# Mutational analysis of a minibinder against a SKP1-like protein

The target was a SKP1-like protein from Mesangiospermae.

Target sequence: MSSTRKITLKSSDGETFEIDEVVAMESQTIKHVIEAGCVDDAGIPLLQVTRNILAKVIEYCKKHVEATSSEEKPSEDALNAWDTEFLKVDPYTLMKLTLAANYLNIKNLYDLTCKTIADMMKNKPPEEIRETFNIVNDYTPEEEAEVRQEHYQAFQWL

Starting binder sequence: MSLREKARRVVAEAIRRRRRRRGESDEALLKLFDRIYDFMEKEIEESDDSESEKEAAILDMAYQIIEFYLYL

The two are predicted to dock like this:
């Protein structure tokens, strides 16, 4: 009946995931690896995606493959509601999903997460944005001063 | 030079300066900047604000994006 070929993906931290090939094909990056015949029992290593983020990416892809095979209109409304709930995550996870979607070339996920980030930034001061995204400053005071000086210089070009 | 191009150059310079901490390529971060900017620019461009107010809003968005990247 339907294809059940399985593709094994391996996260950067060593977790393996076995998924249907059609789900894996939602990623253009993985699709190219499959089409090149570079898949074996060891699976496709995804060196820039941790297990928790890969699990969420797979969840998104599974849902959207399922919805694509459905022709019911309530399914489309349910899919939009699902996407909204799916992205009710902490800002760090949202950023990691965005970067993973780019790495894996999953355009609809990438656009959805980028729009969500943009919506969060609208009409907010920088300190509120930092609190919303729980951003941790890992620069030394000297490095931060250097970056801020270059930041000011770049704006003065205008 | 357009406001996007000016903001893009500022963001590109900020990305280049933190190469020690990169988890992503400069290309990937600039692609992300462009896509975020796309969503924000449409709303500002269609507002009733003056051109000067639109320019200020676009530069403020660039500043917010840079602040975001400094802590990523």
């Amino acid at each position: 009946m339907s294809s059940t070929r399985k593709i094994t993906l391996k996260s950067s931290d060593g977790e393996t995931f076995e998924i249907d090939e059609v789900v894996a094909m939602e990623s253009q990056t993985i699709k190219h690896v499959i089409e090149a015949g570079c898949v074996d029992d060891a699976g496709i290593p995804l060196l820039q995606v941790t297990r928790n983020i890969l699990a969420k990416v797979i969840e998104y892809c599974k849902k959207h493959v399922e919805a694509t095979s459905s022709e019911e209109k309530p399914s489309e409304d349910a899919l939009n509601a699902w996407d909204t709930e799916f992205l009710k995550v902490d800002p760090y996870t949202l950023m990691k999903l965005t970067l993973a979607a780019n790495y894996l070339n999953i355009k609809n996920l990438y656009d959805l997460t980028c729009k969500t980030i943009a919506d969060m930034m609208k009409n907010k001061p920088p300190e509120e944005i930092r609190e919303t995204f729980n951003i941790v400053n890992d620069y030394t005071p000297e490095e931060e001063a250097e970056v801020r000086q270059e930041h000011y210089q770049a704006f003065q070009w205008l | 030079m357009s406001l996007r191009e000016k903001a893009r150059r500022v963001v590109a310079e900020a990305i280049r300066r933190r190469r020690r901490r990169r988890g992503e390529s400069d290309e990937a971060l600039l692609k992300l900047f462009d896509r975020i900017y796309d969503f924000m620019e449409k709303e500002i461009e269609e507002s009733d604000d003056s051109e000067s107010e639109k320019e200020a809003a676009i530069l403020d968005m660039a500043y917010q994006i840079i602040e975001f990247y400094l802590y990523l």

All structures and binding outcomes described here were predicted by computation rather than measured.

## 1. L32E+Y71D

When assessed, L32E+Y71D was predicted to underperform the running best, initially the starting design. Binder Leu32 had rested against target Thr98, and binder Tyr71 against target Ile135. The mutant could not be placed reliably. Burying carboxylates at these sites was probably costly, although neither mutation was isolated.

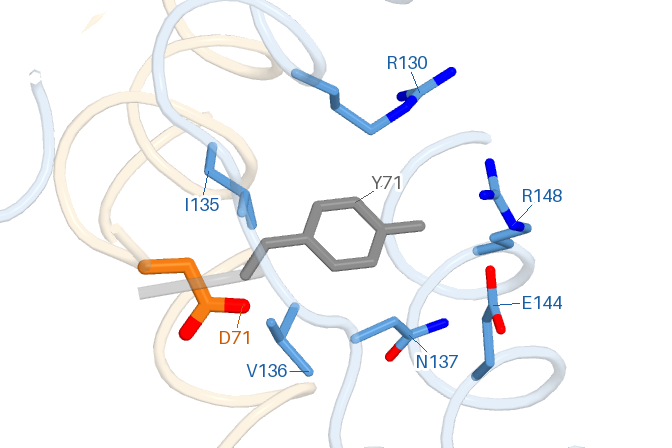
Y71D laid onto the earlier design's pose, with the old side chain gray, the new one orange and target residues, including Ile135 and Glu144, blue. Throughout, dashed lines are the polar contacts of just the one model drawn; only those that persist from model to model count as bonds in the text.

## 2. E67D

With E67D, predicted affinity stayed near that of the running best, which was retained. Binder Glu67 had formed salt bridges with target Arg130 and Arg148. The shorter aspartate kept only the Arg148 bridge, which apparently sufficed.

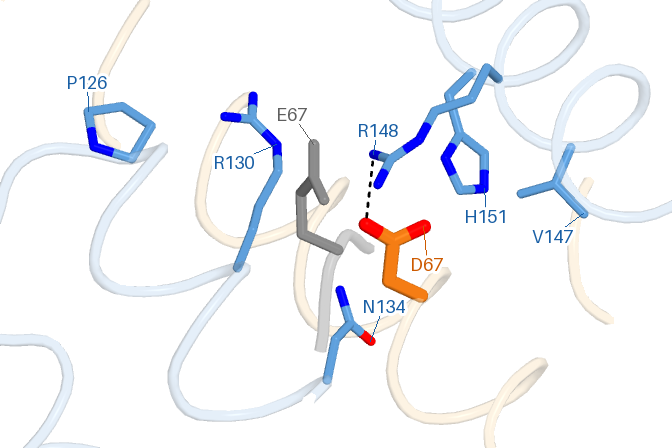
E67D beside target Arg130 and Arg148.

## 3. R35K

R35K yielded a binder predicted to grip the target less firmly than the running best. Binder Arg35, in helix 2, had lain against target Tyr110 and Cys114 and paired with Asp111. Lysine gave no dependable pose, suggesting that positive charge alone could not replace arginine's reach and flat guanidinium group.

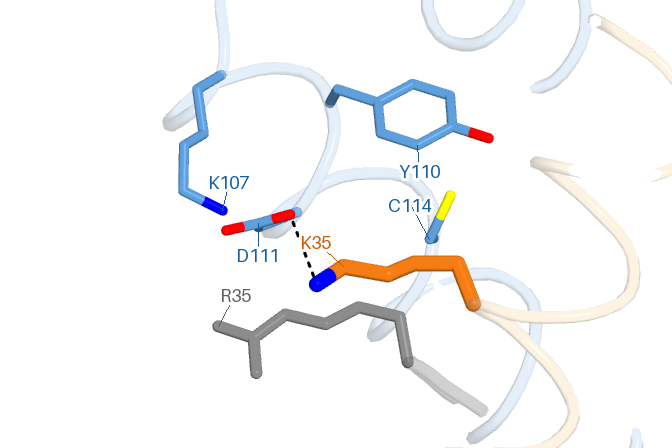
R35K near target Tyr110, Asp111 and Cys114.

## 4. K6L+K31H

For K6L+K31H, binding was expected to be weaker than the running best's. Binder Lys6 had touched target Leu158, while binder Lys31 had hydrogen-bonded to target Asn102. Histidine may have failed to preserve that bond, but the pose was uncertain and either mutation could have been responsible.

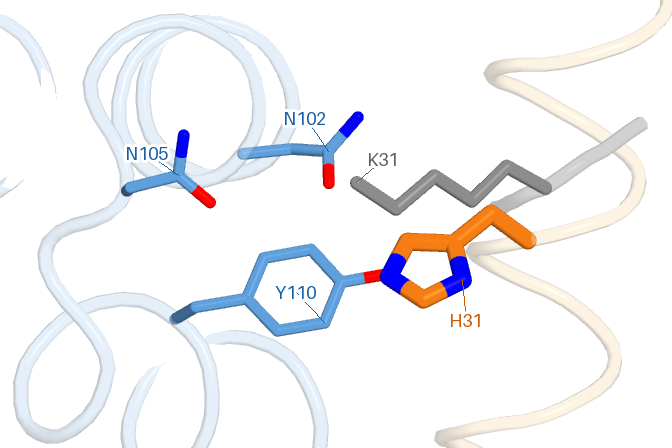
K31H near target Asn102 and Tyr110.

## 5. R17L

On computational assessment, R17L fell short of the running best. Binder Arg17, in helix 1, had formed a salt bridge with target Glu150. No reliable complex emerged, but leucine's inability to pair with that acid offered a plausible explanation.

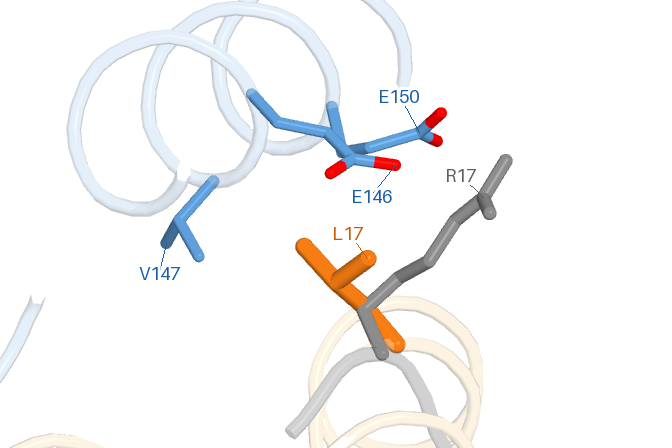
R17L beside target Glu146 and Glu150.

## 6. I36V+I66V

Predicted affinity was roughly preserved in I36V+I66V, and the running best stood. Binder Val36 kept isoleucine's contacts with target Ile117 and Ala118 and added Cys114, whereas binder positions 66 and 63 lost touch with target His151. Trimming these hydrophobic side chains together appeared tolerable.

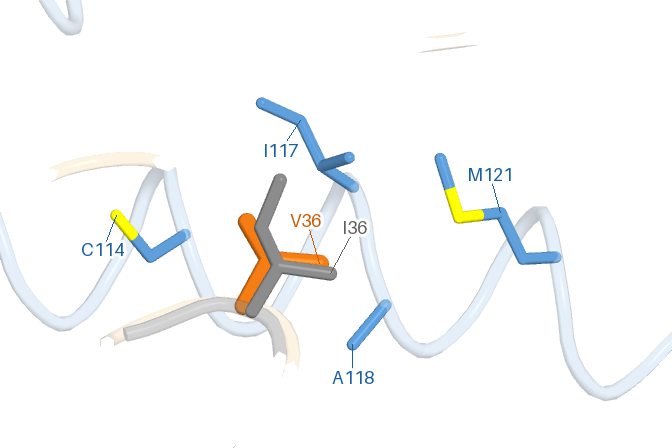
I36V with target Cys114, Ile117 and Ala118.

## 7. V10I

V10I gave a binder modelled to hold the target about as firmly as the running best, and was not adopted. Binder Val10 had nestled against target His151, Ala154 and Phe155, whereas isoleucine made no persistent contact. The contacts did not explain why this cost so little.

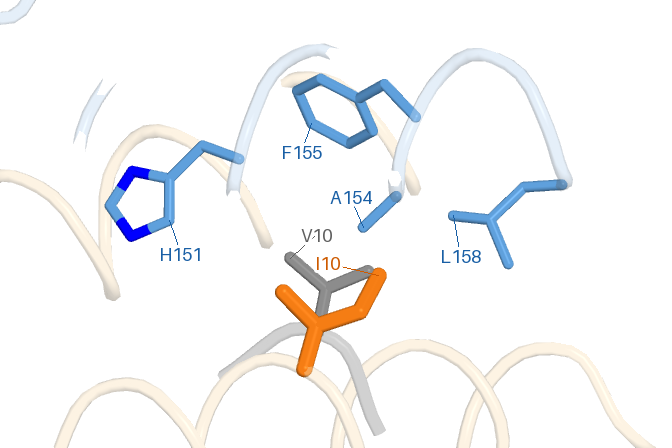
V10I near target His151, Ala154 and Phe155.

## 8. R20E+Y63L

The R20E+Y63L mutant was expected to bind more weakly than the running best. Binder Arg20 had paired with target Glu143, and binder Tyr63 had contacted target Pro126 and His151. Charge repulsion or loss of the aromatic ring could have contributed, but the mutant's placement was unresolved.

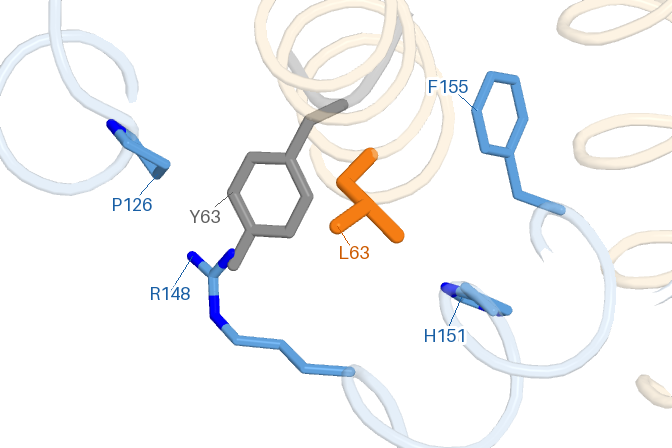
Y63L with target Pro126, His151 and Phe155.

## 9. R21E+A28R

Assessed together, R21E+A28R were predicted to perform worse than the running best. Binder Arg21 had formed a salt bridge with target Asp138, and binder Ala28 had grazed target Asn102. Without a trustworthy pose, repulsion at the first site and crowding at the second remained conjectures.

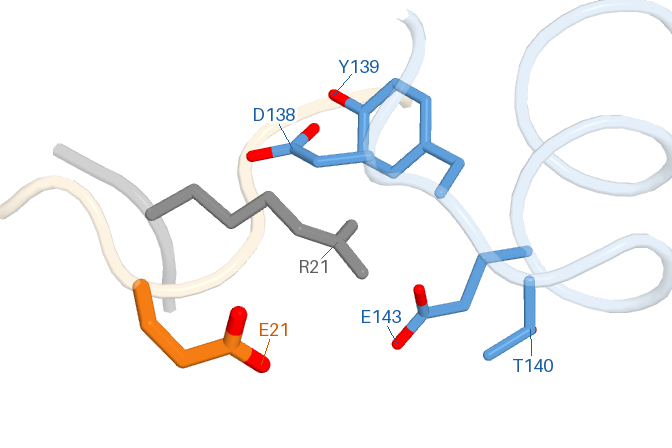
R21E laid onto the earlier design's pose, near target Asp138 and Glu143.

## 10. L32M

With L32M, predicted affinity improved greatly over the running best. Like leucine, binder Met32 in helix 2 contacted target Thr98 and made a backbone hydrogen bond with Tyr110, but it also reached target Met95. The longer, flexible side chain probably filled this largely nonpolar site better. The mutation was carried forward.

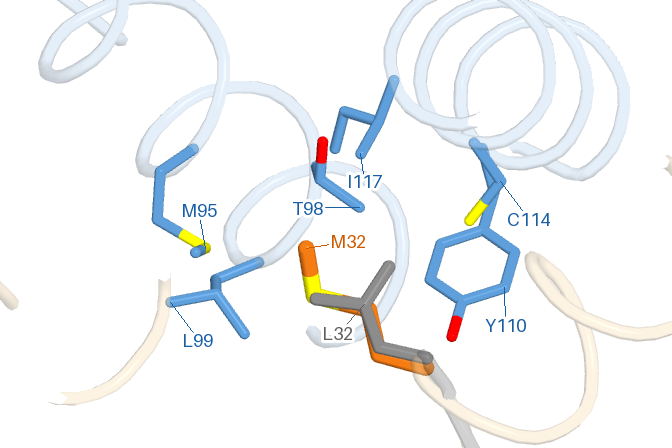
L32M among target Met95, Thr98, Leu99 and Tyr110.

## 11. F39W

F39W produced a binder predicted to grip far less firmly than the new running best. Binder Phe39 had lain across target Asp111, Cys114 and Lys115, and tryptophan lost the Asp111 contact. The larger ring may have fitted poorly, although this modest change hardly explained so large a decline.

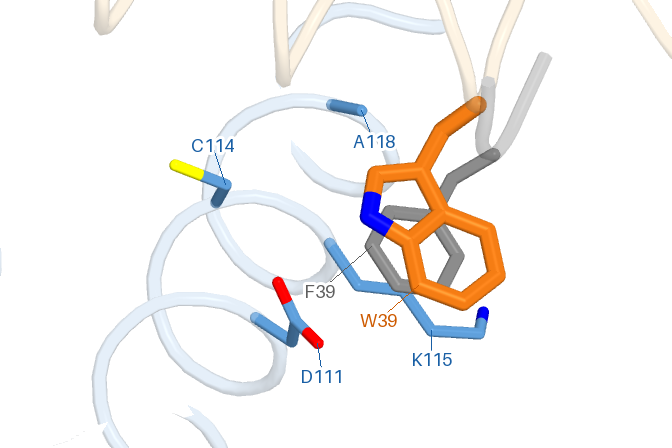
F39W beside target Asp111, Cys114 and Lys115.

## 12. F39W+Y71M

For F39W+Y71M, expected binding was much weaker than the running best's. Binder Tyr71, in the terminal loop, had by now acquired hydrogen bonds to target Asn137 and Glu144, which methionine was unlikely to replace. The pose was uncertain, and F39W was already damaging alone, so the effect of Y71M remained unclear.

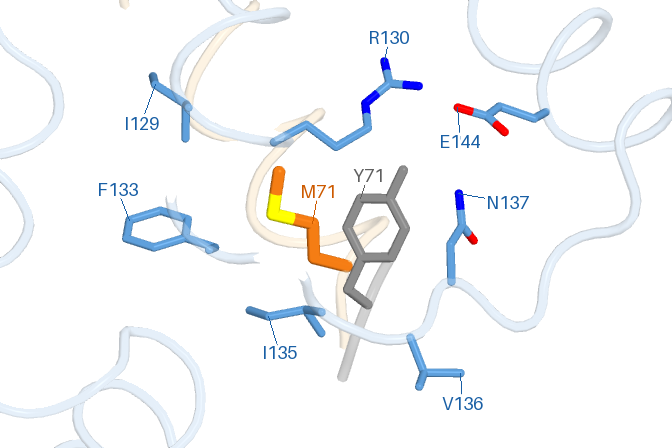
Y71M near target Ile135, Asn137 and Glu144.

## 13. A28L

When evaluated, A28L was predicted to underperform the running best by a wide margin. Binder Ala28 had only brushed target Asn102, whereas leucine pressed against both Leu99 and Asn102. Binder Glu24 meanwhile lost its salt bridge with target Lys96, suggesting that the added bulk disturbed the neighbouring loop.

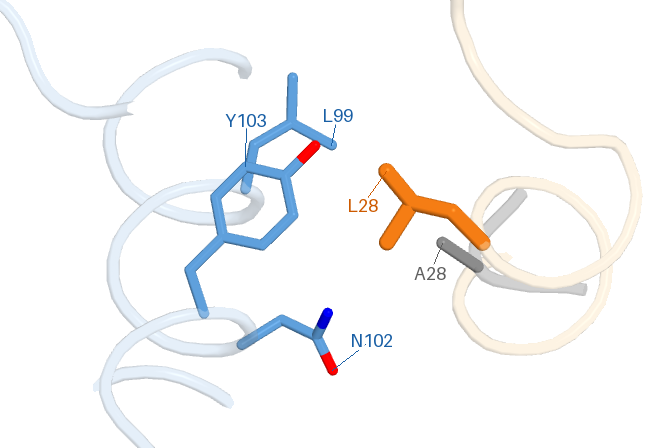
A28L beside target Leu99 and Asn102.

## 14. R18I+R35W

With R18I+R35W, computed affinity fell far below that of the running best. Binder Ile18 met target Val147, while binder Trp35 replaced the salt bridge to target Asp111 with a hydrogen bond. Binder Phe39 lost target Asp111 and Cys114 and gained Ala118. Tryptophan may have displaced it, although neither mutation was tested alone.

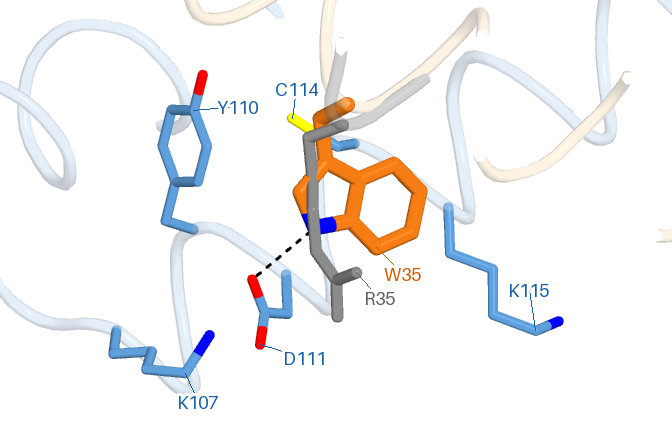
R35W with target Tyr110, Asp111, Cys114 and Lys115.

## 15. R35V+L72T

R35V+L72T yielded a far looser predicted grip than the running best's. Binder Val35 still touched target Tyr110 and Cys114 but could not pair with Asp111. Binder Thr72 only skimmed target Met95, where leucine had packed. Either loss could have mattered.

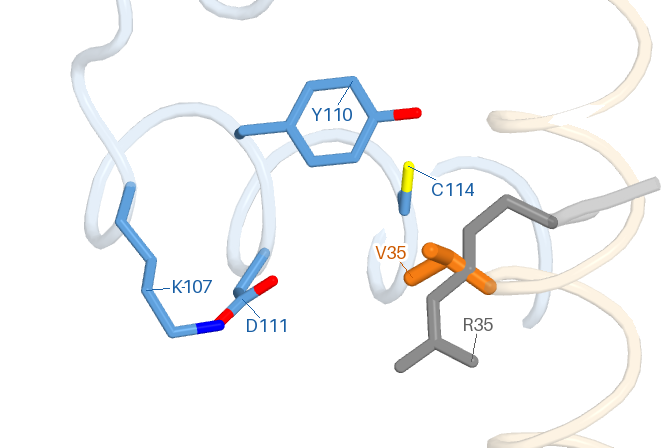
R35V near target Tyr110, Asp111 and Cys114.

## 16. Q64F

For Q64F, binding was expected to be far weaker than the running best's. In binder helix 3, phenylalanine kept glutamine's contacts with target Met121 and Ile129 and added Phe133. However, binder Glu67 lost its salt bridge to target Arg148, and binder Tyr71 its hydrogen bond to target Glu144. The ring seemingly gained packing at the expense of polar pairing.

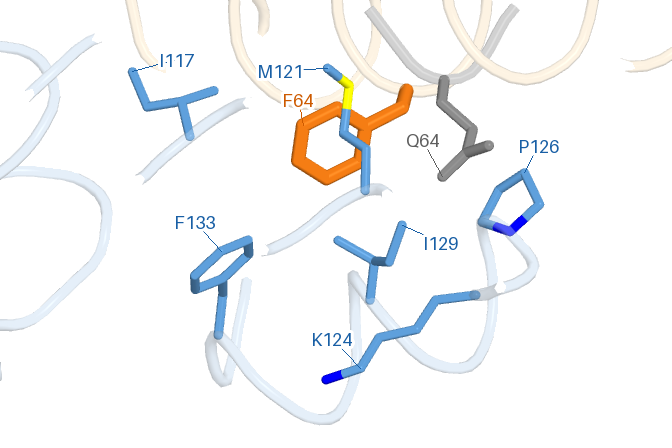
Q64F among target Met121, Ile129 and Phe133.

## 17. V10L+L29D

On assessment, V10L+L29D was predicted to outperform the running best. Binder Leu10 kept target Ala154 and Phe155 and exchanged His151 for Leu158. Binder Arg18 engaged target Asp138 and Tyr139, although binder Glu24 lost target Lys96 and Leu99. Binder position 29 made no lasting target contact before or after. Leucine's reach may have helped, but the mutations were not separated, and both were carried forward.

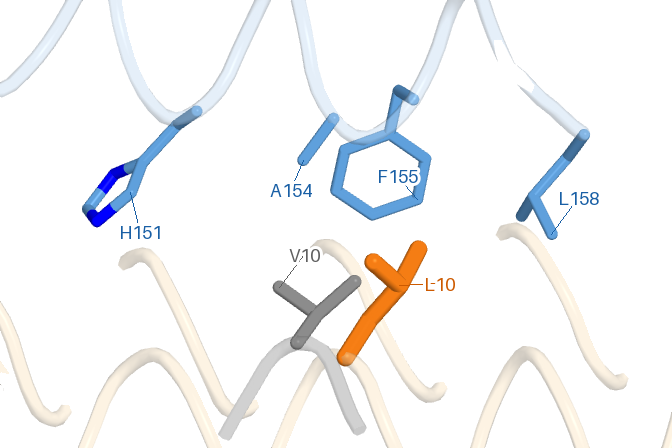
V10L beside target Ala154, Phe155 and Leu158.

## 18. F68Y

With F68Y, predicted affinity dropped sharply from that of the running best. Binder Tyr68 kept phenylalanine's contacts with target Met121, Ile129, Phe133 and Ile135 and added Met95, while binder Arg18 lost target Tyr139. Burying a hydroxyl in this hydrophobic pocket was a likely penalty.

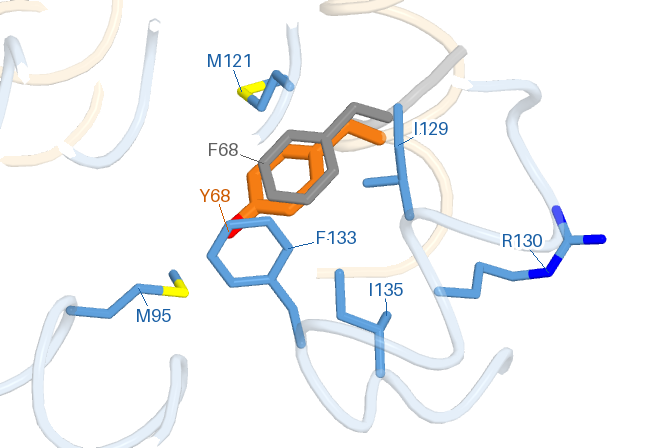
F68Y among target Met95, Met121, Ile129, Phe133 and Ile135.

## Final design and target preferences

The best design was L32M+V10L+L29D, predicted to bind far better than the starting design, with a confidently modelled interface.

Final binder sequence: MSLREKARRLVAEAIRRRRRRRGESDEADLKMFDRIYDFMEKEIEESDDSESEKEAAILDMAYQIIEFYLYL

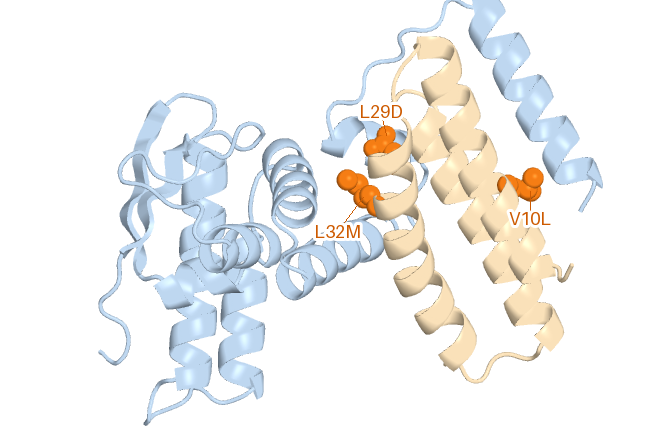
The final complex, with the target pale blue, the binder pale orange and the side chains changed by V10L, L29D and L32M as orange spheres.

The predictions favored a closely fitted hydrophobic binder face. Methionine at position 32, facing target Met95 and Thr98, gave the only gain traceable to a single mutation. Phenylalanine was preferred at binder positions 39 and 68, while 36 and 66 accepted isoleucine or valine. Leucine at 10, introduced alongside aspartate at 29, appeared to suit the target's C-terminal end.

Around this face, the favored design kept complementary polar groups: binder Arg35 against target Asp111, an acid at binder position 67 against target Arg148, hydrogen bonds from binder Lys31 and Tyr71, and helix 1 arginines facing the target's acidic stretch from Asp138 to Glu150.

The predictions disfavored replacing binder Arg17 or Arg35, adding bulk at positions 28, 39 or 64, and placing a hydroxyl at 68. Acids at 20, 21, 32 and 71 also fared poorly, though only paired mutations tested them. Extra contacts alone were a poor guide, since several mutants gained packing locally while losing polar interactions elsewhere.